The target was peptide methionine sulfoxide reductase MsrA.

Target sequence: MKATFGAGCFWHVEDLLSKTKGVKSTQVGYIGGNLPNPTYEEVCTDRTGHAEAVEVEYDPNEISYEELLDVFWNNHNPTTLNRQGPDVGIQYRSAIFYHDEKQKEVAEKSKTQLDSSGKFNDPIVTEITPAPTFYKAEEYHQKYFKKNGF

Starting nanobody binder, numbered sequentially like the target: EVQLVESGGGLVQPGGSLRLSCAASGRTSNFKVMAWYRQAPGKGRELVAAIVTDYRAMYADSVKGRFTISRDNAKNTLYLQMNSLRPEDTAVYYCAAIKIPMDDLVVRDPEAYDYWGQGTLVTVSS

Folding the sequences together gives this model.
Amino acid sequence: MKATFGAGCFWHVEDLLSKTKGVKSTQVGYIGGNLPNPTYEEVCTDRTGHAEAVEVEYDPNEISYEELLDVFWNNHNPTTLNRQGPDVGIQYRSAIFYHDEKQKEVAEKSKTQLDSSGKFNDPIVTEITPAPTFYKAEEYHQKYFKKNGF
Amino acid sequence: EVQLVESGGGLVQPGGSLRLSCAASGRTSNFKVMAWYRQAPGKGRELVAAIVTDYRAMYADSVKGRFTISRDNAKNTLYLQMNSLRPEDTAVYYCAAIKIPMDDLVVRDPEAYDYWGQGTLVTVSS
Repeated sequence: MKATFGAGCFWHVEDLLSKTKGVKSTQVGYIGGNLPNPTYEEVCTDRTGHAEAVEVEYDPNEISYEELLDVFWNNHNPTTLNRQGPDVGIQYRSAIFYHDEKQKEVAEKSKTQLDSSGKFNDPIVTEITPAPTFYKAEEYHQKYFKKNGF
Repeated sequence: EVQLVESGGGLVQPGGSLRLSCAASGRTSNFKVMAWYRQAPGKGRELVAAIVTDYRAMYADSVKGRFTISRDNAKNTLYLQMNSLRPEDTAVYYCAAIKIPMDDLVVRDPEAYDYWGQGTLVTVSS
């Protein structure tokens, strides 16, 4: 099954998700903007509307979508509009790109529960939208931390 | 124009500690990689530690467990906390940065770094 998340720099997000049990494969890319087949340089202008995102294939018998969302929520700041730490821009926004209605319902429920839990001092701003075309990023971005010995 | 300025070097006894700082000025947001390199007399520059944004750090084997790299994004400042210093740590320490990496092995390649500081001398001597 597929799941697609934006949570800041996709190097970090991919490293995290690729080490999660039940995740079979990962790809980093660009999604949610207006420019087809963008380059990294074009996305970095912050004018394309694309988010940096990771798309995973996961085995639902080993990990649920709810468990993937737990990994997502616990490993970035979902309260900072269009930024993640030092990375400022629409390209670094917190986002869930759902692939079916079940994912939408689970994601919206988890956001509402987390917002009401008091875990964060500010409201959760994570975008939850249907997954449009995912554009795979350049090969040097794939598995960047692993390739560089992190 | 981007400038990196190191500070905090000096003379210290073996087993001592120093904290290096690298202040970034100019258009300094969005550096993807920042690093500390060092160069001992008669040797090439070697990676000491690197940090990708503020999420992941890597260290040369010779400094693991003794040195800590960190980054204060609000101050645009990179730090290197150096503990348990040894005479072989004596070198000029350089701050370096990459704004947008273009290659798989960029962290370990000093020629990939776009910006360099002028260096700060650390001398570890009894």

All structures and outcomes below were computed, and none was confirmed by experiment.

The binding prediction for V106T, in the binder's CDR3, was a large gain over the start. The starting design could not be placed reliably on the target, whereas T106 lay at the fringe of target K147 and N148. Exchanging a methyl for a hydroxyl may have suited these polar neighbours, though such light contact hardly explained the size of the effect. This variant became the baseline, the best design so far, on which further mutations were made.

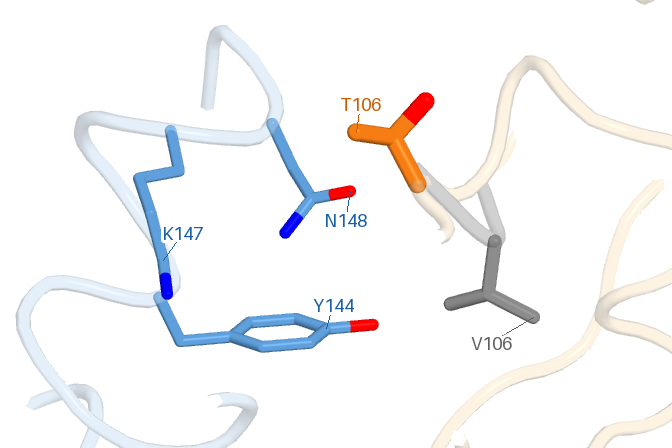
V106T with target Y144, K147 and N148, showing the old side chain in gray, the new one in orange and target residues in blue. Only one of the repeated predictions is pictured each time, with dashes for its possible hydrogen bonds; the discussion ignores those that don't recur across predictions.

Following V52H in CDR2, predicted affinity decreased relative to the baseline. Valine had packed against target W11, F145 and F150; histidine kept the first two and reached C9, but lost F150. Although new contacts formed elsewhere, a polar ring probably suited this aromatic cluster less well than a compact hydrocarbon. V52 was retained.

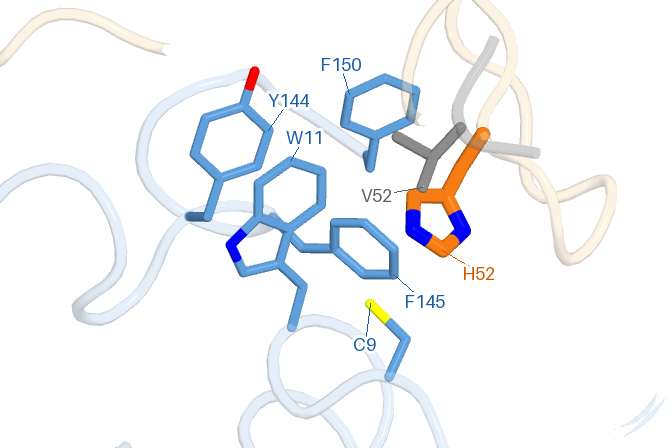
V52H with target C9, W11, Y144, F145 and F150.

The modelled effect of P101A, in CDR3, was sharply reduced binding, and the baseline stood. Proline had rested against target Y40 and Y140, while alanine held no lasting contact. The binder also shifted, and its D103 lost a hydrogen bond to the target Y140 backbone. The proline ring likely provided both a packing surface and a restraint on the loop.

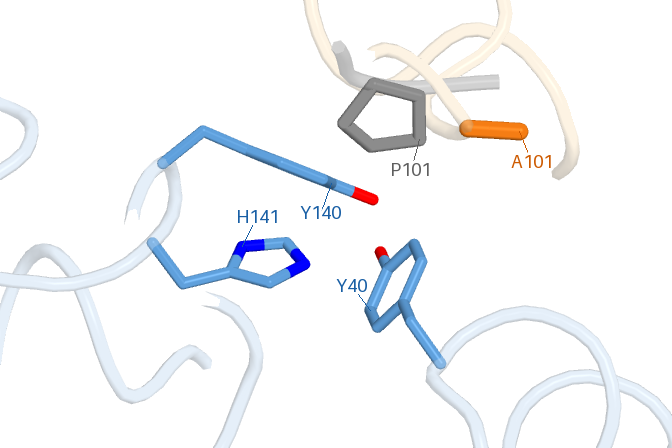
P101A with target Y40, Y140 and H141.

Y55L/V107W, spanning CDR2 and CDR3, gave a binder predicted to be far looser than the baseline, and was dropped. Y55 had only grazed target C9, but V107 had packed against target N148 and F150, with a hydrogen bond from its backbone to N148. The variant had no dependable binding pose. Crowding by tryptophan was a plausible cause, but neither mutation was tested alone.

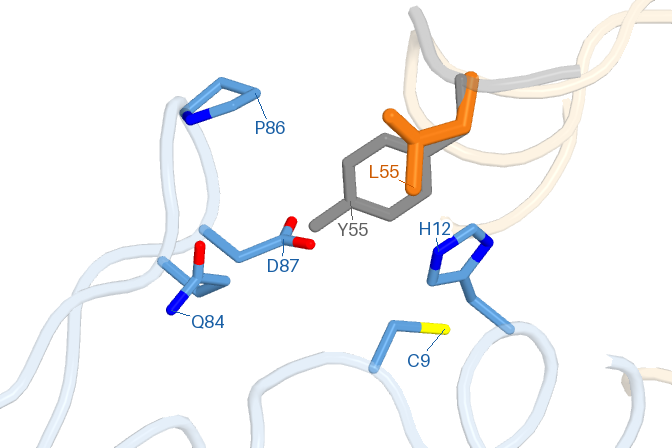
Y55L, with the variant laid onto the baseline pose, beside target C9, H12, Q84, P86 and D87.

For A57Y in CDR2, the computed result was a large loss of binding. Alanine had sat at the edge of target F150, and with tyrosine the complex could no longer be modelled with confidence. An aromatic neighbour can make a second ring look attractive, but there may have been no room for one here. A57 stayed.

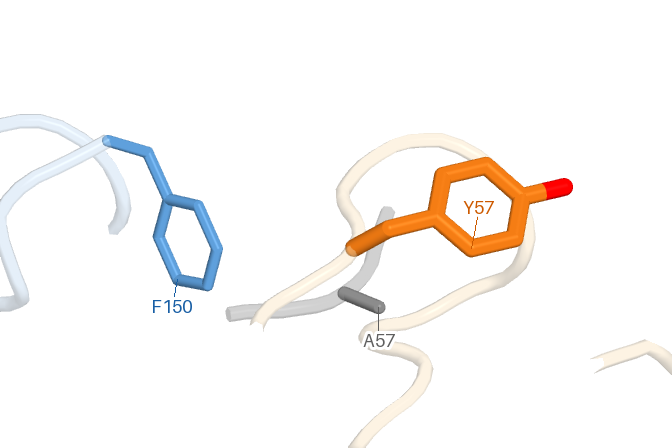
A57Y with target F150.

After D54M/T106S, in CDR2 and CDR3, expected affinity was roughly maintained. D54 had brushed target P86 and methionine found no steady partner, while serine, which preserves the hydroxyl, stayed lightly against target N148. Binder I100 and P101 gained contacts with target Y40, W11 and Y140, perhaps offsetting the lost hydrogen bond from binder D103 to target Y140. The baseline was unchanged.

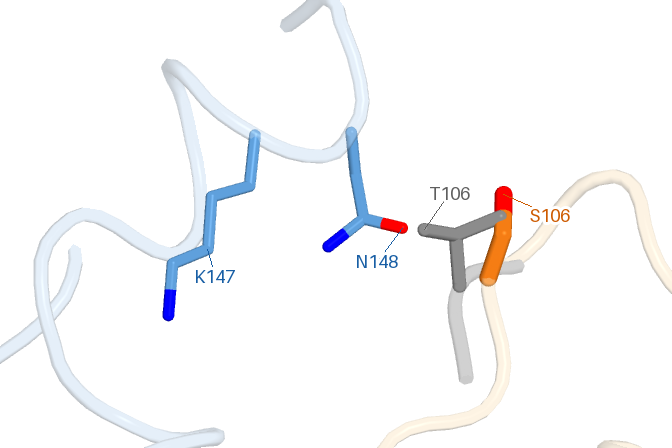
T106S with target K147 and N148.

The effect of V52L in CDR2 was a steep fall in predicted binding. Valine's packing against target W11, F145 and F150 gave way to an uncertain pose. Leucine is also hydrophobic, but it is longer and branches farther from the backbone. Together with V52H, this suggested that size and shape mattered here as well as hydrophobicity. Valine was kept.

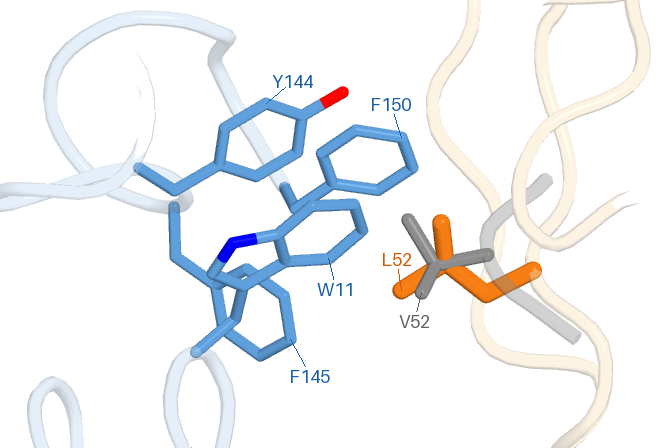
V52L with target W11, Y144, F145 and F150.

A50F/R56W, both in CDR2, produced a binder expected to be much looser than the baseline, and was set aside. A50 had packed against target F150. R56, despite the nearby positive charge of target K19, had formed a salt bridge with target D15, lain against F145 and F150, and hydrogen bonded to the F150 backbone. No convincing pose remained. Tryptophan cannot replace that salt bridge and phenylalanine adds considerable bulk, so either could have been responsible.

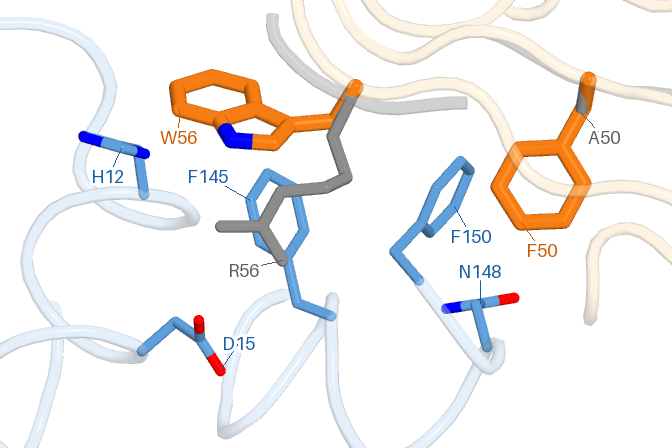
A50F/R56W, laid onto the baseline pose, with target H12, D15, F145, N148 and F150.

The binding prediction for D54G, in CDR2, was a large loss, so D54 remained. Aspartate had only skimmed target P86, yet the glycine variant could not be positioned reliably. That contact did not explain the result. Since methionine had been tolerated here alongside T106S, glycine's flexibility seemed a likelier cause than the missing charge.

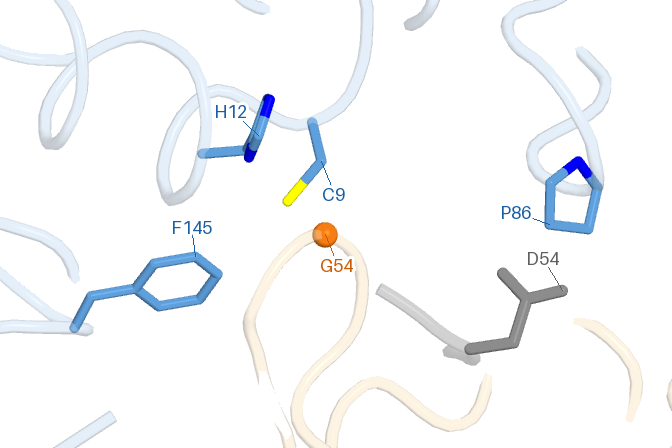
D54G, laid onto the baseline pose, with target C9, H12, P86 and F145.

With M102K/D103G in CDR3, predicted affinity increased, and the pair entered the baseline. Position 102 made only glancing contact with target Y140 before and after. Glycine gave up the hydrogen bond from D103 to that residue's backbone, and binder T53 stopped packing against target P86. These contacts did not account for the gain. A more positive or more pliable loop might have helped, but the two mutations were not separated.

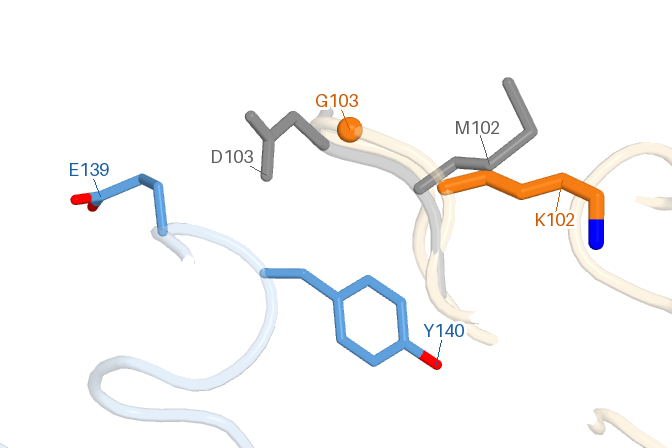
M102K/D103G with target E139 and Y140.

The modelled effect of V33I/I98V, in CDR1 and CDR3, was improved binding, and both were carried forward. V33 had packed against target W11, and the longer isoleucine reached Y144 as well. I98 had faintly touched target Y140 and Y144, whereas valine made no steady contact. Binder N30 gained a hydrogen bond to the target P86 backbone, and binder I100 and P101 gained packing against target Y40 and W11, respectively. Packing of binder K32 on target C9 and of binder P101 on target Y140 was lost. Fuller coverage of the aromatic surface may have helped, with the credit belonging to the pair.

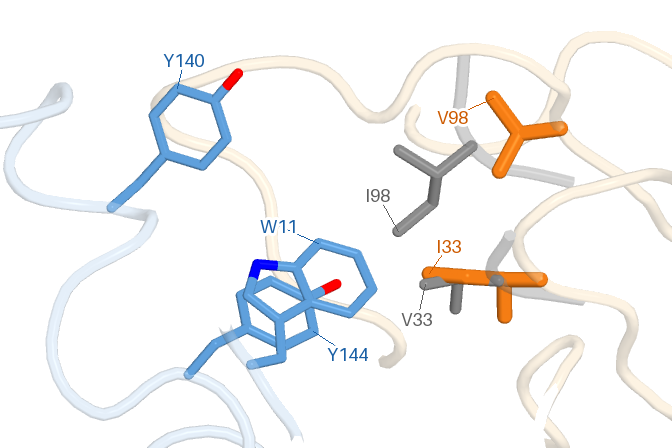
V33I/I98V with target W11, Y140 and Y144.

A50G/A57P, in CDR2, yielded a binder predicted to be far looser than the new baseline, and was not kept. Both positions remained in marginal contact with target F150. Elsewhere, binder R56 lost its packing against target F145 and binder D54 its hydrogen bond to target H12, but other contacts formed, leaving no clear explanation. Glycine frees a backbone and proline constrains it, so either might have disturbed the shape of CDR2.

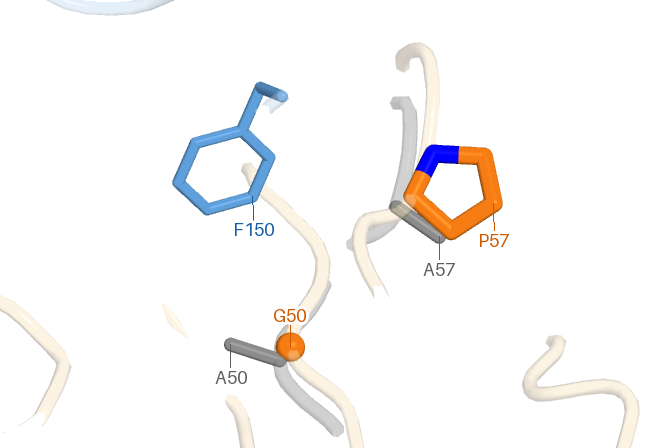
A50G/A57P with target F150.

For P101L in CDR3, the computed result was a large loss of binding. Leucine kept proline's contact with target W11 and its backbone hydrogen bond to target Y140, but exchanged target Y40 for Y144. Farther away, binder N30 and N73 lost hold of target P86, and binder K32 lost its salt bridge to target D87. With both a smaller and a larger replacement faring badly, proline's particular geometry appeared important, and it stayed.

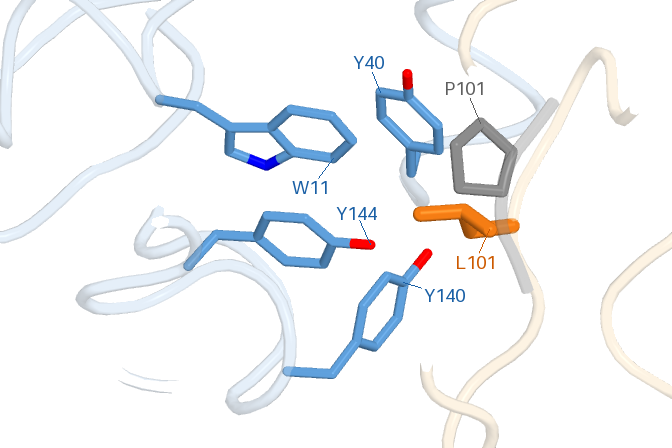
P101L with target W11, Y40, Y140 and Y144.

Following N30V/A50L, in CDR1 and CDR2, expected affinity decreased, and the baseline held. Valine replaced asparagine's hydrogen bond to the target P86 backbone with simple packing. Leucine pressed more fully against target F150 than alanine had, but binder V107 lost both its packing there and its hydrogen bond to target N148. Binder T53 also lost its hydrogen bond to target D87. The added packing apparently did not repay these losses, though neither mutation could be blamed alone.

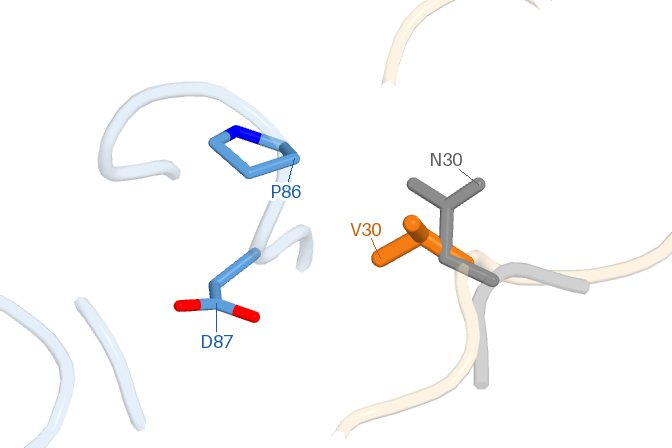
N30V with target P86 and D87.

T53A, in CDR2, gave a binder predicted to be about as tight as the baseline. Threonine had hydrogen bonded to target D87, while alanine merely brushed P86 and D87. Binder Y55 took up a hydrogen bond to target D87, which may have compensated. Binder D54 lost its bond to target H12 and binder V107 its packing against target N148, with little net effect. The mutation was not adopted.

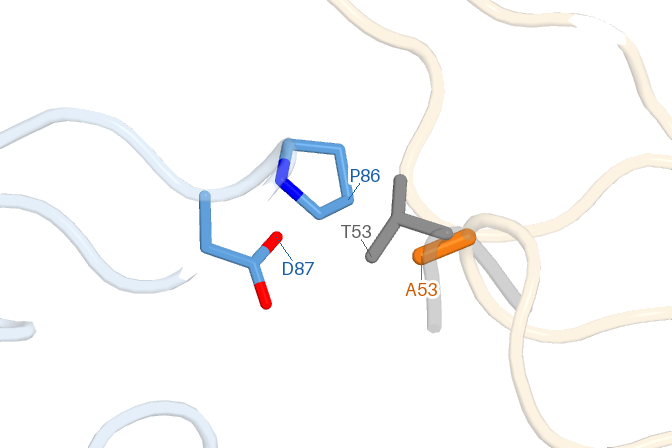
T53A with target P86 and D87.

The best design overall carried V33I/I98V/M102K/D103G/V106T. It had a confidently modelled interface and was predicted to bind far better than the start.

Final sequence: EVQLVESGGGLVQPGGSLRLSCAASGRTSNFKIMAWYRQAPGKGRELVAAIVTDYRAMYADSVKGRFTISRDNAKNTLYLQMNSLRPEDTAVYYCAAVKIPKGDLTVRDPEAYDYWGQGTLVTVSS

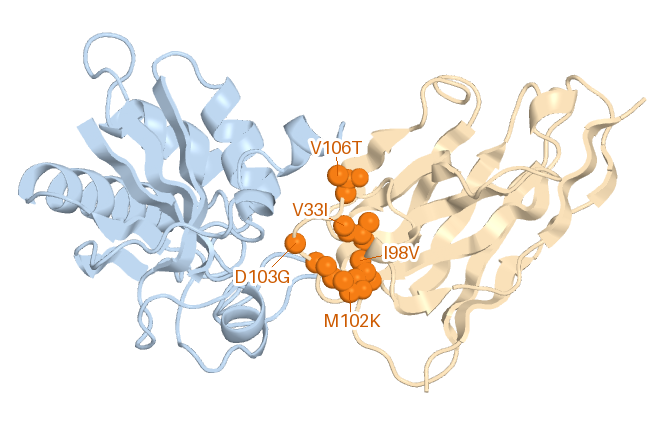
The whole final complex, with the target in pale blue, the binder in pale orange and side chains that differ from the start as orange spheres.

Taken together, the predictions favored compact hydrophobic side chains fitted to the target's aromatic residues: binder I33 against W11 and Y144, binder V52 against W11, F145 and F150, binder I100 against Y40, binder P101 against W11 and Y40, and binder V107 against F150, where binder M58 also packed. Polar contacts surrounded this core. Binder R56 and K32 formed salt bridges with target D15 and D87, respectively, binder N30 hydrogen bonded to the target P86 backbone, and the backbones of binder P101 and V107 bonded to target Y140 and N148.

At the binder's periphery, the predictions favored a small hydroxyl-bearing residue at 106 and the lysine and glycine pair at 102 and 103, and they tolerated alanine at 53. They argued against enlarging V52, replacing P101, or placing glycine at 54 or tyrosine at 57. Replacing N30, A50, Y55, R56 or V107 also looked unfavorable, although that evidence came only from paired mutations. Against this target, a close fit and a preserved loop shape appeared to count for more than added hydrophobic bulk.